The surface of ribosome maturation factor RimM that this binder covers is made of short strand segments and neighbouring loops. It offers a glycine-rich loop bearing a phenylalanine, a strand patch of isoleucine, tyrosine and proline, and a second, largely nonpolar loop.

Target sequence: MAVSPDDPLILVGRVAGGFGVRGEVRITTYTEDPLSIAGFKALKRQDGSPALTIASARKTKDGVVCRCPGVETKEAADALRGLRLYVPRSALPEPDDDEFYLTDLVGLTVRHIQTDQLLGRVKSVQNFGAGDILEITPDLGGPTWYLPFTRAAVPEVRVSEGLILADPPALVGDHEGPEEKGLDENEELGDRD

Starting minibinder sequence: SEKERRLFKGLNEYIREVYRKNGIEPDNENVVALLVFFLSVYRSAMDKGSIDFDKNNPRYREFFKQFGLSDKAIDDIIDYFLERLREILQ

In silico complex, binder last:
Amino acid sequence: MAVSPDDPLILVGRVAGGFGVRGEVRITTYTEDPLSIAGFKALKRQDGSPALTIASARKTKDGVVCRCPGVETKEAADALRGLRLYVPRSALPEPDDDEFYLTDLVGLTVRHIQTDQLLGRVKSVQNFGAGDILEITPDLGGPTWYLPFTRAAVPEVRVSEGLILADPPALVGDHEGPEEKGLDENEELGDRD
Amino acid sequence: SEKERRLFKGLNEYIREVYRKNGIEPDNENVVALLVFFLSVYRSAMDKGSIDFDKNNPRYREFFKQFGLSDKAIDDIIDYFLERLREILQ
Repeated sequence: MAVSPDDPLILVGRVAGGFGVRGEVRITTYTEDPLSIAGFKALKRQDGSPALTIASARKTKDGVVCRCPGVETKEAADALRGLRLYVPRSALPEPDDDEFYLTDLVGLTVRHIQTDQLLGRVKSVQNFGAGDILEITPDLGGPTWYLPFTRAAVPEVRVSEGLILADPPALVGDHEGPEEKGLDENEELGDRD
Repeated sequence: SEKERRLFKGLNEYIREVYRKNGIEPDNENVVALLVFFLSVYRSAMDKGSIDFDKNNPRYREFFKQFGLSDKAIDDIIDYFLERLREILQ
């Protein structure tokens, strides 16, 4: 019953109690589509042991109401109240571009989307109340720098390839370094004699 | 570190208050961009042990124009940040 460290269990729902007299089970869901919980082959407890099987489900405003094999009475369904339901991370659909699991971002390689320049690796994810910020360890040394985790600054994330494609805003890091902006312009301007 | 976290959580709240005082609902992307800017200043100052920041740098002033705040409002944010940064460096 050990949890695999390479495929952690993710909370996808919680039993809210029974519904009706036939032992239907109300589940509060945490998936974007509530009905996707009925598509998982095996819902697990936090320790990885079997929790519940869903034979059929219908949508409600707060989740789903389900028929579950072996749960045939109101009393049996009510006894499951509070049961937390998990699936392996690998069983979840790939998130949209804007929906990333934060634990998946640490360690990814960061490259500039236009130049393919290696910018560094994600060291941590920070949030001070306005949204996520990636802390980047630069590949060529120097202090860490910060990249806002927004569509504009991070157009693409390829978790399976270990890669983030970034378009850092002006003044974030030194990515428009002297050789691109300062083709000796400052030296030329300073040499007016 | 806990000093860094406290500073930037406070800065987030202060930036939002500056927006509201100016009749503008804070935009999370604008606030994040400002936080990232000040994080870079913070990191540089911690590495050097001193503050080397010129708020009148033309590149910084051009960068600040995107946030919909007056120069005075931006200066208030900078002064709030620098005061707290100096306290950390003592």

All structures and binding outcomes here are computational estimates, and none has been measured.

The binder has 90 residues, so every residue numbered above 90 belongs to the target. Initially, helix 1 sets F8, K9 and N12 against target F128, while N12 and R16 hydrogen-bond to the backbone of that loop. Helix 2 lays V32, V36 and L39 across target I133, Y146 and P148. F37, together with Y60 and F63 of helix 3, meets target L171. Each variant is built on the baseline, the best design so far, and compared with it.

The first variant combines R16→K, N28→D and K55→R, and predicted affinity increases. In helix 1, K16 keeps the arginine's hydrogen bond to the backbone of target G129. In helix 2, D28 rests on target A130 as the asparagine did, while loop position 55 has no stable contact either way. The binder shifts on the target, but these contacts do not explain the gain. All three substitutions enter the baseline.

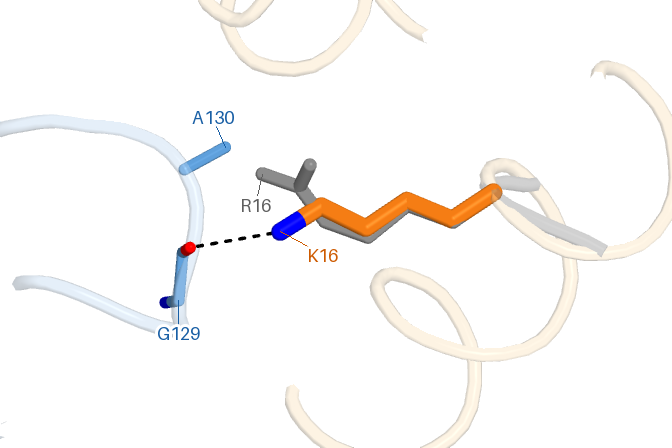
R16→K near target G129 and A130, with the old binder overlaid on the new pose, the old side chain gray, the new one orange and target residues blue. Only one of the repeated predictions is pictured each time, with dashes for its possible hydrogen bonds; the description keeps to bonds found in a majority of the models.

Making S1→H, L39→M and F63→E together is expected to hurt. M39 still touches target F128 and Y146 but loses I133. E63 puts a carboxylate where an aromatic ring met target L171, and Y60 loses that leucine as the pose moves. Poorer nonpolar packing plausibly outweighs the new contacts of H1 with target L189 and G190. The baseline stands.

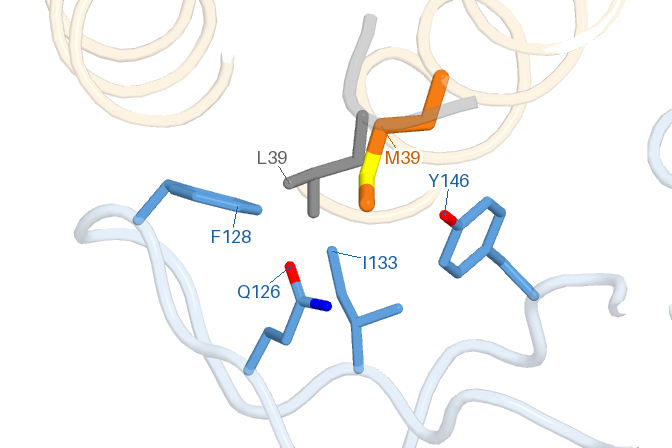
L39→M with target Q126, F128, I133 and Y146.

With S1→H, E4→I, F8→M and L39→W, predicted affinity decreases sharply. The binder can no longer be placed reliably, so its new contacts are unknown. Isoleucine cannot make the side-chain hydrogen bond from E4 to target Y146, and tryptophan may be too bulky for the leucine's place among target F128, I133 and Y146. No single cause is isolated, and nothing is kept.

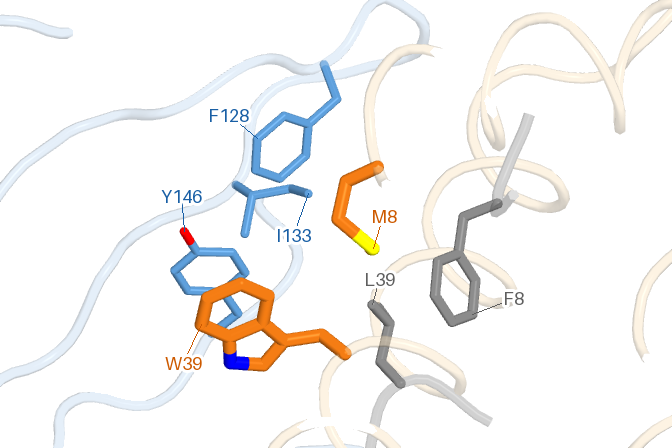
L39→W and F8→M with target F128, I133 and Y146.

K9→V alone is expected to help slightly. Both residues lie against target F128, though the pose adjusts. A compact nonpolar side chain may suit the ring a little better than a flexible, charged one. V9 joins the baseline.

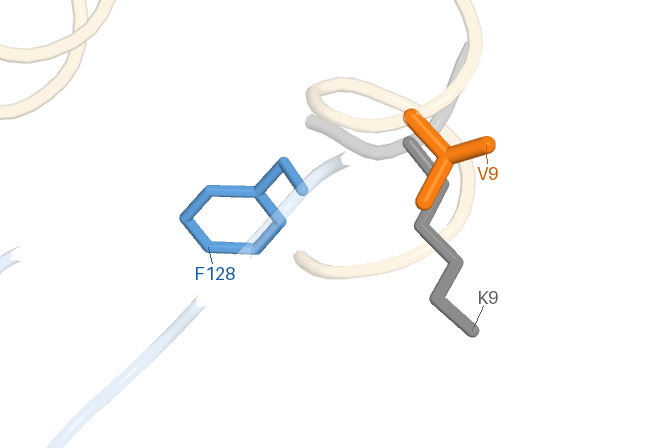
K9→V beside target F128.

Predicted affinity increases with E4→K, F8→M, R43→K and Y80→W. Position 4 switches its hydrogen bond from target Y146 to Q126, and M8 takes over the packing on F128. In helix 2, K43 trades the arginine's hydrogen bond to Y146 for packing against T144 and Y146, a role that lysine's methylene groups can fill. Position 80 in helix 4 makes no lasting contact. The binder resettles and L39 loses F128, so the benefit may lie in the overall fit. All four are carried forward.

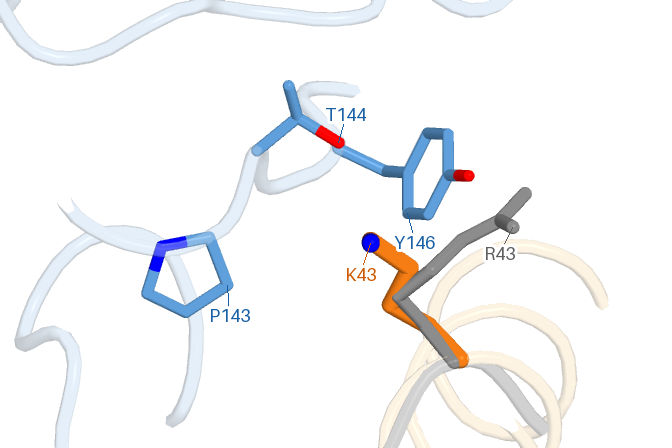
R43→K with target P143, T144 and Y146, the old binder overlaid on the new pose.

The variant V9→T, D28→M, D47→F and Y60→L lowers predicted affinity. The more polar T9 only grazes target F128, M28 stays on A130, and F47 loses the aspartate's faint contact with P143. L60 meets target V172 in place of L171 and P178, and F37 also leaves L171. Thinner coverage of F128 and L171 may explain the loss, despite a new salt bridge from K43 to target E135. The set is dropped.

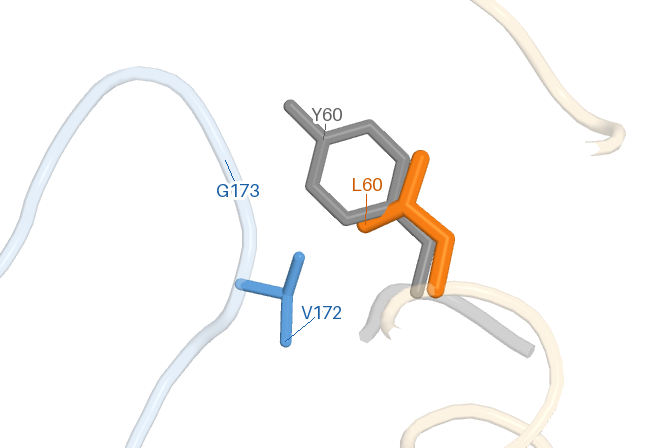
Y60→L with target V172 and G173, the old binder overlaid on the new pose.

M8→I, D28→N, V32→A and N57→E are together expected to hurt. Positions 8 and 28 keep their partners, and loop position 57 loses only a marginal contact. The clearest change is at 32: valine packs against target A130, G131 and I133, whereas alanine scarcely reaches the surface. L39 also loses I133. Removing two methyl groups probably leaves the centre underfilled, and the baseline is retained.

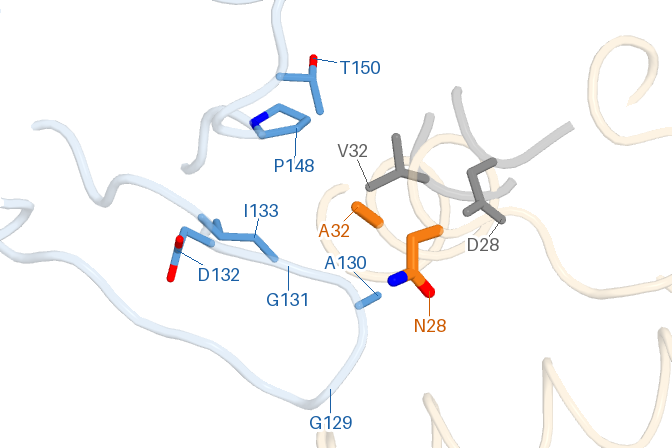
V32→A and D28→N with target G129 through I133, P148 and T150.

Predicted affinity decreases for N12→A, V41→I and F63→Y. Lacking the amide, A12 gives up the hydrogen bond to the backbone of target F128, as well as the packing on G129. I41 merely brushes target D174. Y63 keeps L171 and adds P169, but F37 loses L171 in the shifted pose. A looser hold on the glycine-rich loop is one likely cost. None of these is adopted.

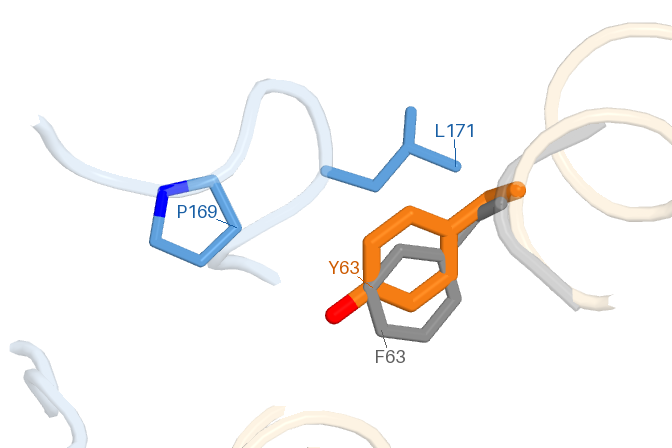
F63→Y with target P169 and L171, the old binder overlaid on the new pose.

Three helix 2 substitutions, D28→I, L35→I and F37→W, are expected to hurt greatly. I28 retains little contact with target A130, and W37 lies against P178 instead of L171. I35 packs against target I133, which the leucine only skimmed, but V32 and L39 both lose it. The altered shapes may disturb how the whole helix sits, and the baseline is unchanged.

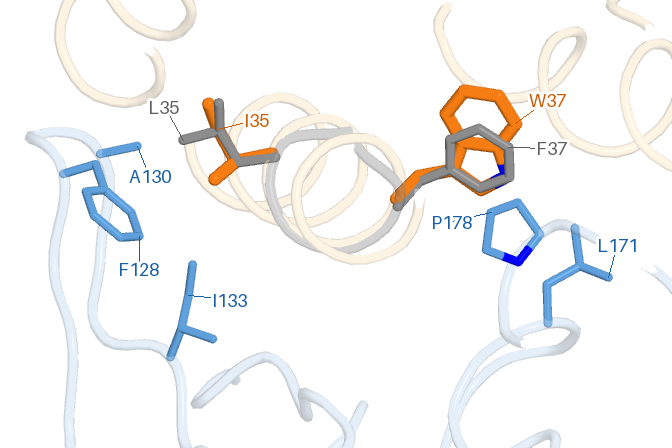
L35→I and F37→W with target F128, A130, I133, L171 and P178.

With D27→K, A33→V and K72→S, predicted affinity increases. Loop position 27 and helix 4 position 72 have no stable target contact before or after. In helix 2, V33 reaches target P148 and P169, where alanine had no lasting partner. Proline rings offer nonpolar surface, so the valine is the likeliest contributor, though it is not tested alone. K43 also gains target P143, while E29 loses T150. All three pass into the baseline.

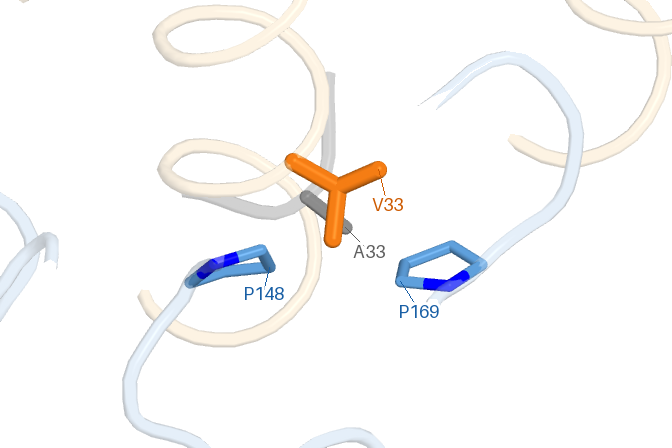
A33→V with target P148 and P169.

Combining V9→M, K16→W and S40→T reduces predicted affinity. M9 remains on target F128, and T40 meets N186 in place of the serine's light touch on Y146. W16 loses the hydrogen bond to the backbone of target G129 and finds no other partner. As the pose moves, D28 and V32 leave target A130, and R5 loses its bond to the N127 backbone. This partial release of the loop probably matters, and the variant is set aside.

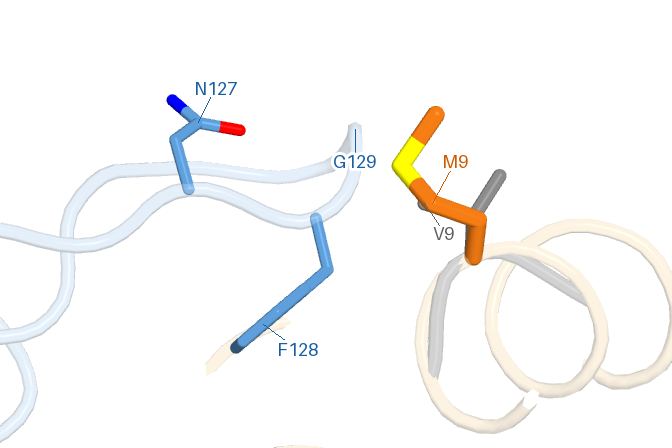
V9→M with target N127, F128 and G129, the old binder overlaid on the new pose.

The set M8→F, V9→R and K43→R is expected to hurt. Positions 8 and 9 still contact target F128. R43 gains a salt bridge to target E135 and hydrogen bonds to Y146 and N186, but gives up packing on P143 and T144. Meanwhile, R5 and N12 lose their bonds to the target backbone. Added polar contacts in one place apparently fail to repay losses in another, so the baseline holds.

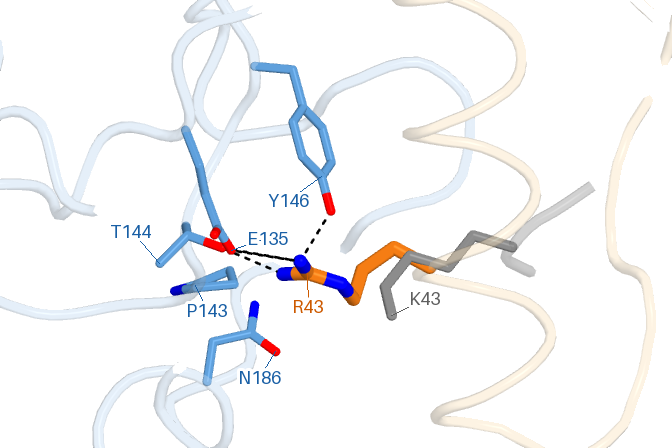
K43→R with target E135, P143, T144, Y146 and N186.

For R5→E, K16→R, V32→A and F37→M, predicted affinity decreases. R16 preserves the bond to target G129, but E5 loses the one to the N127 backbone, and M37 fails to hold L171. A32 again makes only glancing contacts, and L39 again loses target I133. This repetition supports a need for some bulk at 32, although other substitutions accompany the alanine both times. Nothing is carried forward.

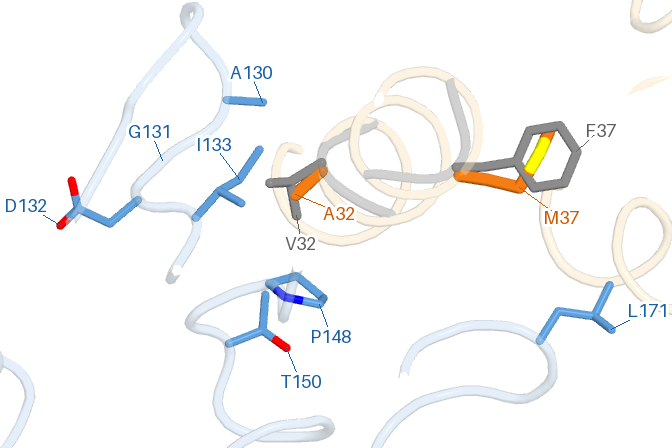
V32→A and F37→M with target A130 through I133, P148, T150 and L171.

R59→K, in helix 3, leaves predicted affinity about the same. The lysine contacts target V172 and D193 instead of L171, and Y60 also moves from L171 to V172. N12 loses its backbone hydrogen bond to target F128, which suggests that this bond alone is not decisive. The baseline keeps R59.

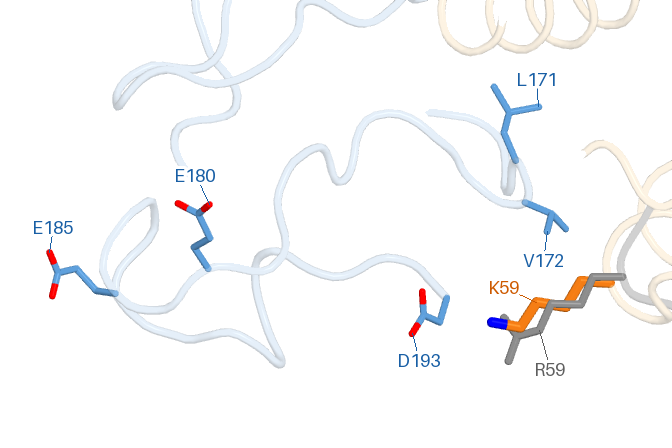
R59→K with target L171, V172, E180, E185 and D193.

Reversing the charge with R59→E is expected to make little difference. E59 rests against target P178 instead of L171. V41 and S44 gain contacts around target H175, while K43 loses packing on P143 and T144. These exchanges may cancel, and position 59 seems to tolerate either charge. R59 stays.

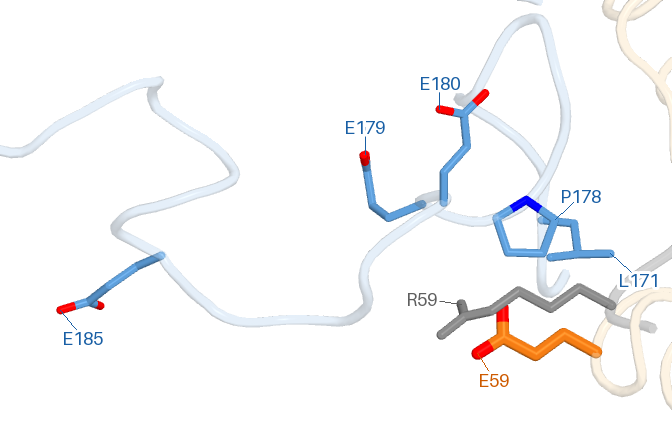
R59→E with target L171, P178, E179, E180 and E185.

The best design overall is the baseline completed by D27→K, A33→V and K72→S. It also carries E4→K, F8→M, K9→V, R16→K, N28→D, R43→K, K55→R and Y80→W. Its interface is modelled with confidence, and its predicted affinity is far above that of the starting design.

Final sequence: SEKKRRLMVGLNEYIKEVYRKNGIEPKDENVVVLLVFFLSVYKSAMDKGSIDFDRNNPRYREFFKQFGLSDSAIDDIIDWFLERLREILQ

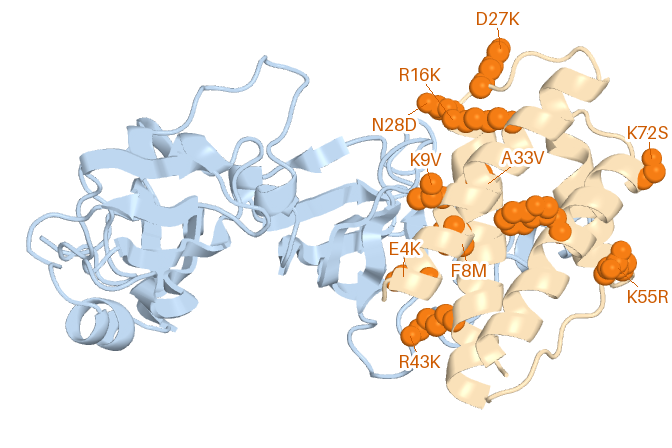
The final complex, with the target pale blue, the binder pale orange and side chains that differ from the start as orange spheres.

The predictions favor a binder that holds the target's glycine-rich loop in two ways: nonpolar M8 and V9 against F128, and hydrogen-bonding R5, N12 and K16 along the backbone from N127 to G129. Across target I133, Y146 and P148, they favor medium-sized aliphatic side chains, with valine at 32, 33 and 36 and leucine at 39. Lysine at 43 with methionine at 8 fares better than arginine with phenylalanine, though their effects are never separated from other substitutions. Aromatic F37, Y60 and F63 cover target L171, while position 59 is permissive.

The changes to avoid are inferred from variants with several substitutions: alanine at 12 or 32, tryptophan at 16, 37 or 39, and replacements that pull the aromatic group away from target L171. Extra polar contacts at the rim are not expected to make up for a loosened centre.